Engineer: This site on TusB from Klebsiella pneumoniae mixes charged, polar and greasy groups, and a nanobody covering it has to compensate for the water it strips away.

The target sequence is: MLHTLSVSPWHADIAAMLRVMDHGDDLLLLSDGVTAAIAGGRFLEILQSAPITLYVLQDDVDARGLAGQIADSVGRVSYTDFVRLTVKHAGQLAW

The starting nanobody is: EVQLVESGGGVVQPGGSLRLSCAASGFAFSKDVMYWYRQAAGIERELIASIYTDDLTTYVDSVKGRFTISRDNSENTMYLQMNSLRAEDTGLYYCAKRRPYKPGEFGSPDDLYYWGQGTLVTVSS

Predicted structure:
Amino acid sequence: MLHTLSVSPWHADIAAMLRVMDHGDDLLLLSDGVTAAIAGGRFLEILQSAPITLYVLQDDVDARGLAGQIADSVGRVSYTDFVRLTVKHAGQLAW
Amino acid sequence: EVQLVESGGGVVQPGGSLRLSCAASGFAFSKDVMYWYRQAAGIERELIASIYTDDLTTYVDSVKGRFTISRDNSENTMYLQMNSLRAEDTGLYYCAKRRPYKPGEFGSPDDLYYWGQGTLVTVSS
């Protein structure tokens, strides 16, 4: 399953997200959701407890001026990589 | 090089207690989130407790009130105090920390964390 988060983690039910994520799922942070990947942030620390890979869309990070603040544990992906993630998984779940 | 070494596992009766240790090296221990996972036979590893950089702790519901995670930053050691042990607590117990993302390929779940070797806890009468 590919999960996506496009809103600020302050406006999302992170606990519900963690309950439905399984081993082998990916989480892609988009739009305002990229703020969940800020290094040292509480949301990042919580999300890293899940057995899933975290990604941010690089263009959305750059648009917000956050490039220097994204933690090194989070993969930075192009739009091409985003397309590859959608192909990798049979389904998607938006949050 | 990141190294995590668990110890303290053993055989104990239901209702008993054990204290697990995780000796850590190769990173700034006090600056990182640390985790305890467990794995019963035939089941995927399960997160059971976390200790954050400000020493806030969280637990999965099945261990709340029975298990306590802690750490001693001067000794680079994390602990799990396990009380009121039950048969379902039997399993291999691992300490873990999140590894940096490796560029160039999509990660696998097995590459998300540095893991120790595990320490076996058996709860049986």

Analyst: Every structure and outcome here is a prediction, with no affinity measurement behind it. Numbering is sequential along each chain, not by an antibody scheme. Each round mutates the parent, the best design so far. The starting nanobody has no reliable placement on TusB.

Engineer: What does R to P at position 98, in CDR3, do?

Analyst: Predicted binding stays just as poor. Neither version docks convincingly, so there are no contacts to interpret, and the parent stands.

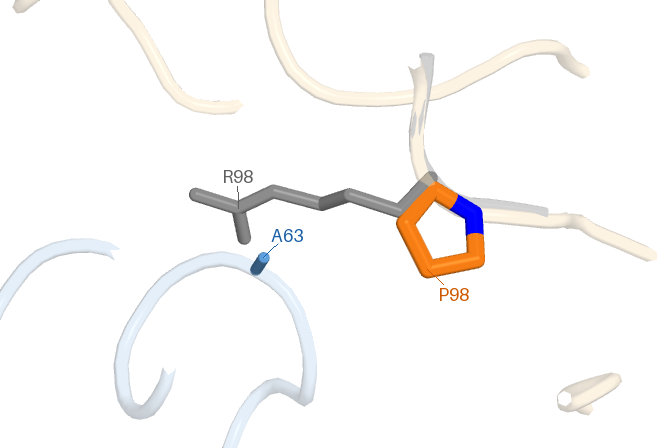
R to P at position 98 near target A63, with the old binder overlaid on the new pose, the old side chain gray, the new orange and the target blue. Throughout, dashed lines are the polar contacts of just the one model drawn; the text counts only contacts that most of the models share.

Engineer: And Y to L at position 101 with G to P at position 107, both in CDR3?

Analyst: Predicted binding is far stronger, and this becomes the parent. A defined pose appears, with binder L101 lying against target S73 and G75 and hydrogen bonding to D72, backbone to backbone. Binder P107 rests on target T53. Leucine may fit better while proline stiffens the loop, but their effects cannot be separated.

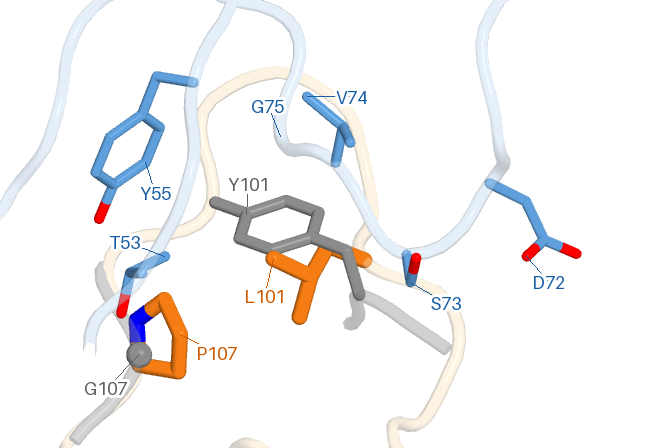
Y to L at position 101 and G to P at position 107, with target T53, Y55 and D72 through G75.

Engineer: What about T to R at position 53, in the binder's CDR2?

Analyst: It is expected to hurt, though with some doubt, and is dropped. Threonine hydrogen bonds to target E45. Arginine forms a salt bridge there and reaches the target G40 backbone, but binder D54 loses its bridge to target R42. The longer side chain may disturb more than it adds.

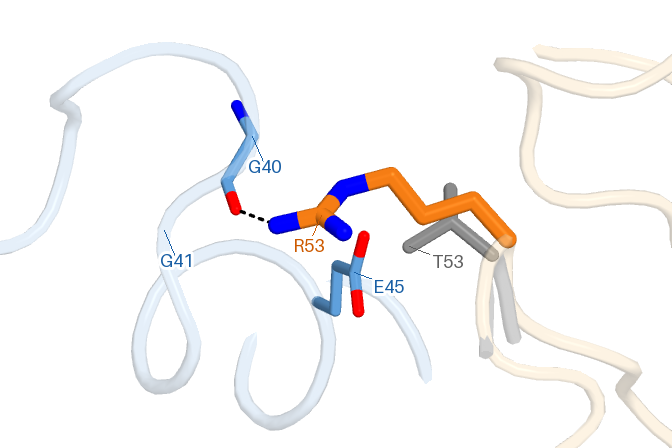
T to R at position 53, with target G40, G41 and E45.

Engineer: In CDR3, how does R to P at position 98 fare with F to I at position 106?

Analyst: Predicted binding is far weaker, with no dependable pose. In the parent, R98 hydrogen bonds to the backbone of target Q48, A50 and I52, while F106 sits against target Y55, D81, R84 and L85. Proline cannot donate those bonds, a plausible cause, though both positions change.

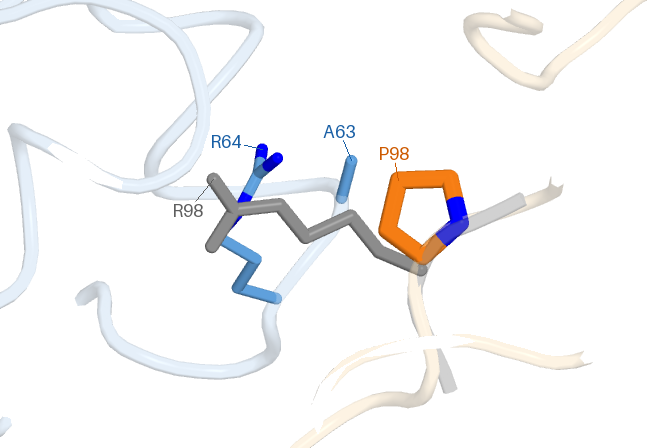
R to P at position 98 near target A63 and R64, with the old binder overlaid on the new pose.

Engineer: Suppose CDR3 takes R to K at position 99 and L to Y at position 101.

Analyst: That is expected to hurt badly, and the docking becomes uncertain. Binder R99 only grazes target D72 and S73, and lysine keeps its charge. Suspicion therefore falls on tyrosine, which may be too bulky for leucine's place.

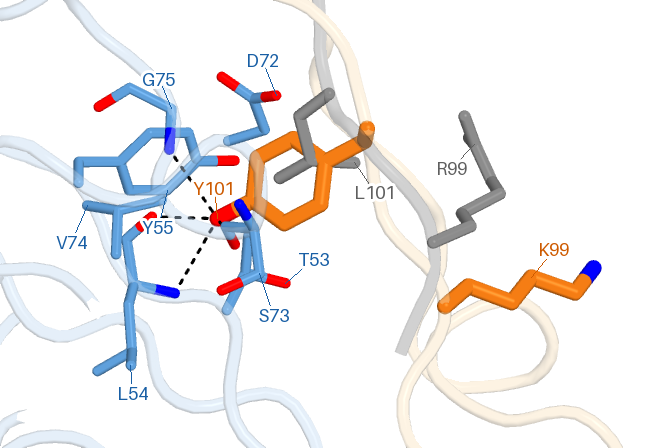
R to K at position 99 and L to Y at position 101, with target T53 through Y55 and D72 through G75.

Engineer: What of F to L at position 106 with P to L at position 107?

Analyst: Much weaker binding is predicted, without a settled pose. The parent's rings cover the target surface around T53, Y55 and L85. Leucines are also hydrophobic, so shape or loop rigidity may be what is missing.

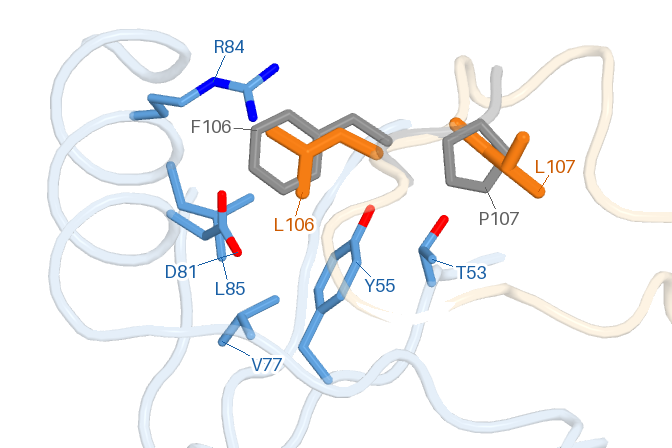
F to L at position 106 and P to L at position 107, with target T53, Y55, R84 and L85.

Engineer: And R to L at position 98 with L to F at position 101?

Analyst: Predicted binding falls sharply, and no clear placement survives. Leucine cannot reproduce arginine's hydrogen bonds to the target backbone, and phenylalanine may crowd target S73 and G75. Either could be responsible.

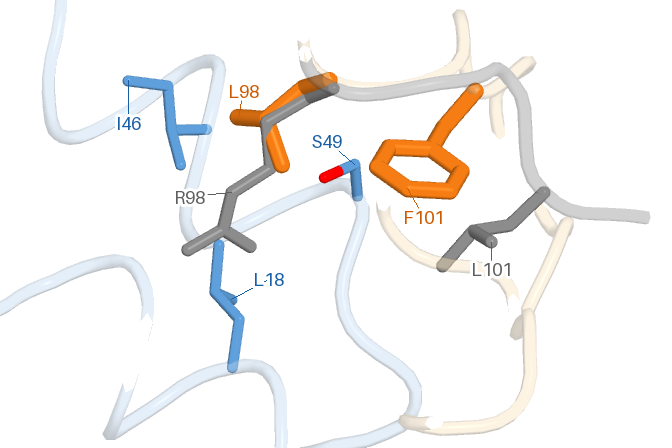
R to L at position 98 and L to F at position 101 near target L18, I46 and S49, with the old binder overlaid on the new pose.

Engineer: What about L to Y at position 56, in CDR2, with R to Y at position 99?

Analyst: The pair is expected to hurt greatly, leaving the pose unresolved. Binder L56 only brushes target R42, and binder R99 is similarly peripheral, so the contacts do not explain this.

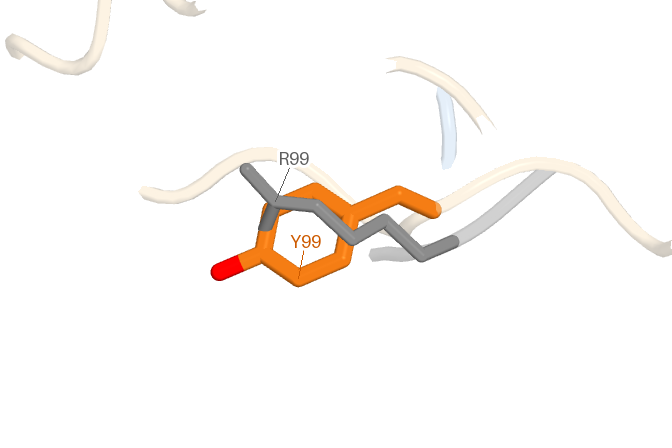
R to Y at position 99, with no target residue near enough to draw.

Engineer: How about R to G at position 98 with F to R at position 106?

Analyst: Predicted binding is far weaker, with no trustworthy docking. Glycine removes the side chain that bonds to the target backbone. Arginine at 106 would bring positive charge beside target R84 and the greasy L85, probably a poor match.

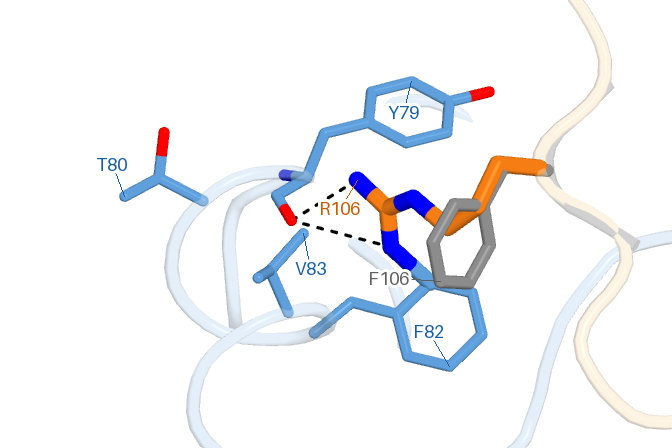
F to R at position 106 near target Y79, T80, F82 and V83, with the old binder overlaid on the new pose.

Engineer: And R to N at position 98 with G to D at position 104, also in CDR3?

Analyst: A large loss of binding is predicted, and the pose is again undefined. Asparagine may be too short to replace arginine. Binder G104 pairs its backbone with that of target R76, and aspartate might distort that arrangement despite its complementary charge.

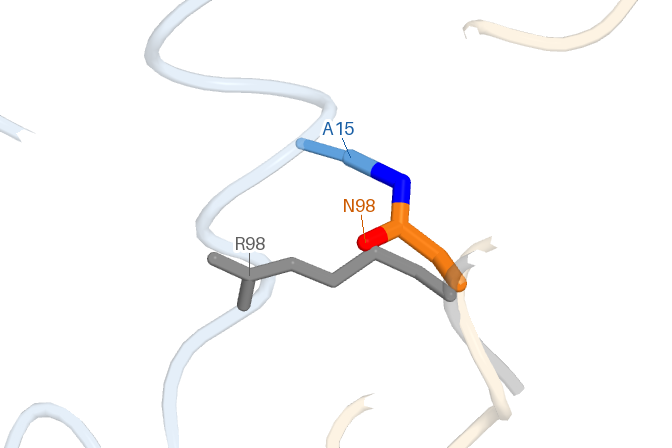
R to N at position 98 near target A15, with the old binder overlaid on the new pose.

Engineer: What happens with L to R at position 112, in CDR3?

Analyst: Predicted binding is stronger, and R112 joins L101 and P107 in the parent. Leucine simply leans on target I52 and T53. Arginine keeps that contact and adds hydrogen bonds to target T53 and the backbone of P51 and I52. Its long stem apparently replaces leucine while its tip satisfies polar groups.

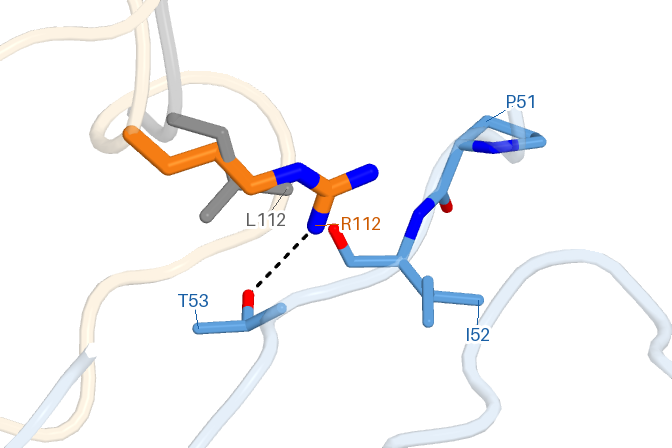
L to R at position 112, with target P51, I52 and T53.

Engineer: What about Y to F at position 52, in CDR2, with F to I at position 106?

Analyst: Together they are expected to help, and both carry forward. Binder F52 touches target R42, E45, I46 and S49 as tyrosine does, so the hydroxyl looks dispensable. Binder I106 keeps target Y55, R84 and L85 but leaves D81, and binder P107 now reaches Y55. Neither mutation earns sole credit, but the earlier loss with I106 now points more toward its partner, P98.

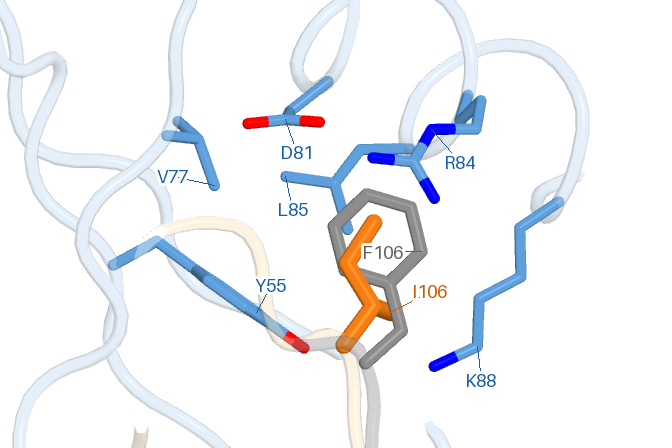
F to I at position 106, with target Y55, D81, R84 and L85.

Engineer: In CDR3, what comes of P to E at position 103 with G to Q at position 104?

Analyst: Weaker binding is predicted, so the parent stays. Glutamate adds a salt bridge to target R76, and glutamine keeps the backbone bond there while touching target D81. Those gains do not explain the result; perhaps proline and glycine better support the loop's turn.

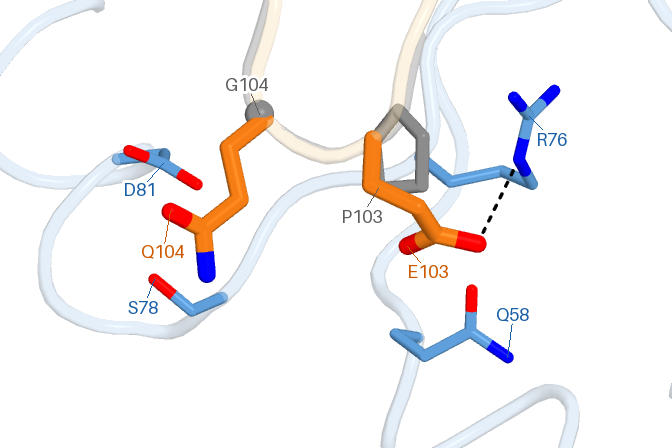
P to E at position 103 and G to Q at position 104, with target Q58, R76, S78 and D81.

Engineer: And L to R at position 101 with R to I at position 112?

Analyst: This is expected to hurt severely, and no credible pose remains. Isoleucine cannot make arginine's hydrogen bonds to target P51 and T53, while position 101 gains a charge where leucine lies over target S73 and G75. Both may contribute.

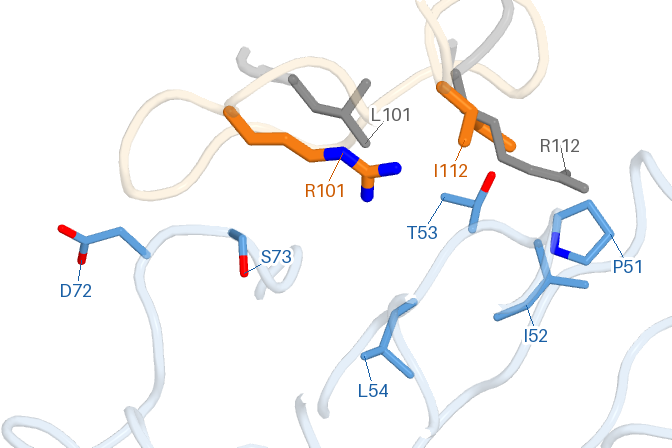
L to R at position 101 and R to I at position 112 near target P51, T53, D72 and S73, with the old binder overlaid on the new pose.

Engineer: What does T to N at position 58, in CDR2, do?

Analyst: Predicted binding is about the same, and the parent is kept. Either residue only skims target S49. Binder F52 and D54 lose their contacts with target R42, apparently at little cost.

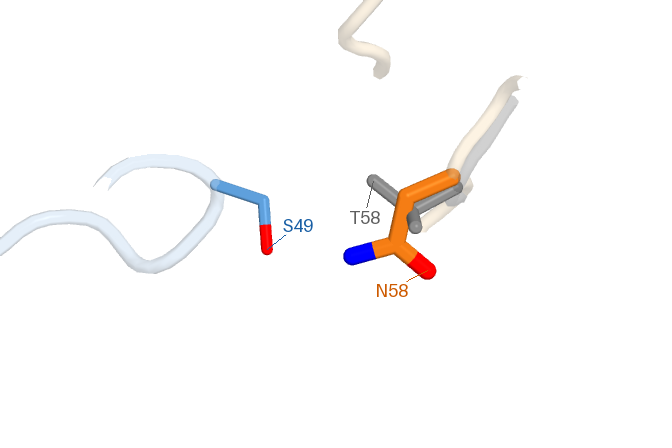
T to N at position 58, with target S49.

Engineer: How about F to A at position 52 with G to Y at position 104?

Analyst: Little change in binding is expected, and neither is adopted. Alanine gives up the ring's packing on the target helix, just grazing E45, while tyrosine preserves the backbone bond to target R76. The contacts do not explain why that loss is tolerated, and the mutations could offset each other.

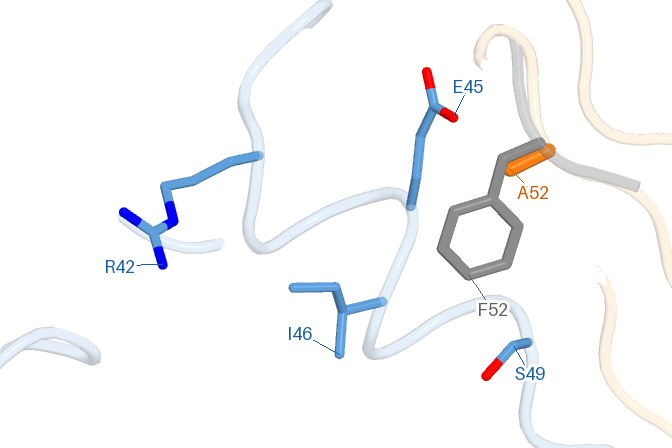
F to A at position 52, with target R42, E45, I46 and S49.

Engineer: What about a round with R to P at position 98 and L to I at position 101?

Analyst: Predicted binding is far weaker, although a pose persists. Isoleucine retains leucine's backbone bonds to target D72 and R76. Proline loses the bonds to target Q48, A50 and I52, making it the likelier cause.

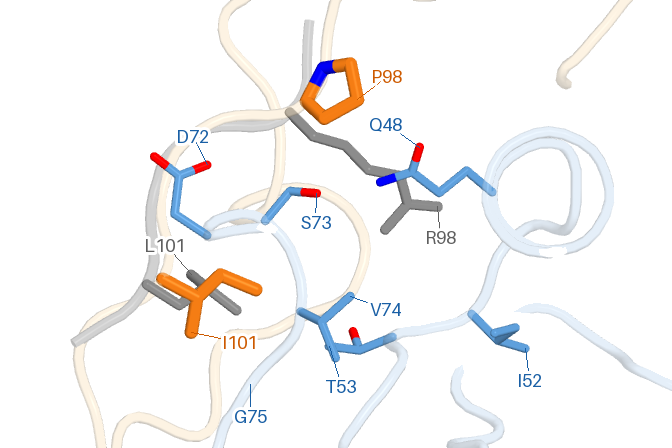
R to P at position 98 and L to I at position 101, with target Q48, I52 and D72 through G75.

Engineer: And D to S at position 54, in CDR2?

Analyst: Predicted binding hardly moves, so the parent keeps D54. Serine loses the salt bridge to target R42 but also removes a negative charge near target E45. The two effects may cancel.

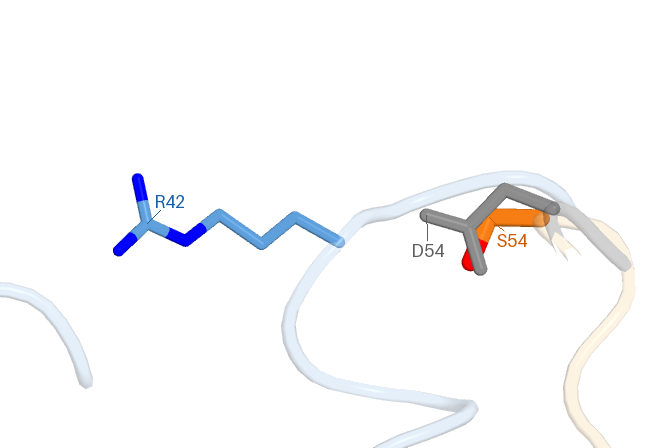
D to S at position 54, with target R42.

Engineer: What does R to Y at position 112 do?

Analyst: It is expected to hurt a great deal and is not kept. Tyrosine still lies against target I52 and T53, but exchanges the hydrogen bonds to P51 and T53 for one to the S73 backbone, and contacts shift elsewhere. As a lone mutation, it suggests that packing cannot replace arginine's polar tip.

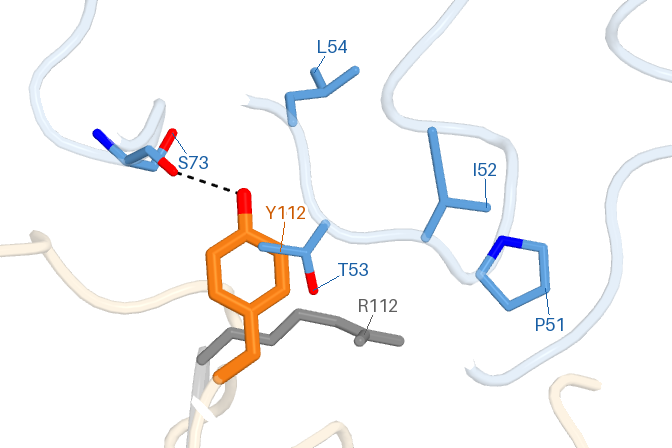
R to Y at position 112, with target P51 through L54 and S73.

Engineer: Which design comes out best overall?

Analyst: The one carrying F52, L101, I106, P107 and R112, with a confidently modelled interface and far stronger predicted binding than the start.

Its sequence is: EVQLVESGGGVVQPGGSLRLSCAASGFAFSKDVMYWYRQAAGIERELIASIFTDDLTTYVDSVKGRFTISRDNSENTMYLQMNSLRAEDTGLYYCAKRRPLKPGEIPSPDDRYYWGQGTLVTVSS

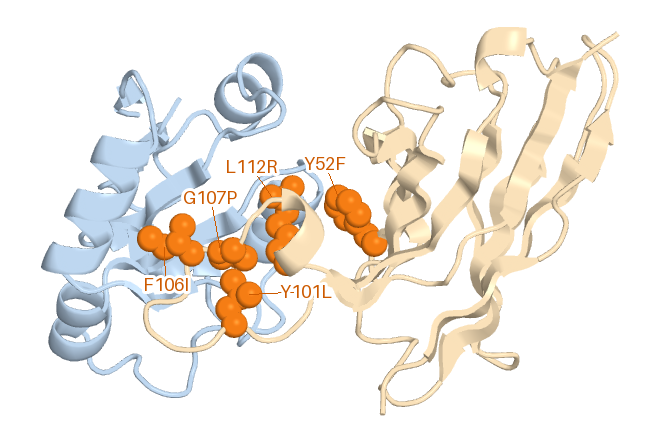
The whole final complex, with the target pale blue, the binder pale orange and side chains that differ from the start as orange spheres.

Engineer: So what does this target want from a binder?

Analyst: The predictions favor an interface carried by CDR3. They favor arginines at binder positions 98 and 112, donating hydrogen bonds to the target backbone between Q48 and I52, with R112 also bonding to target T53. The evidence is direct for 112 and rests on paired mutations for 98.

They also favor leucine at 101, its backbone bonded to target D72 and R76, and isoleucine at 106 with proline at 107, covering the target patch around T53, Y55 and L85. Binder position 104 adds a backbone bond that does not require glycine. CDR2 looks more forgiving, although threonine at binder position 53 is probably preferable to arginine.

The predictions argue against replacing either of those CDR3 arginines and, less directly, against aromatic or positive side chains at 101 or a positive charge at 106. An added salt bridge alone is no reason to expect stronger binding here.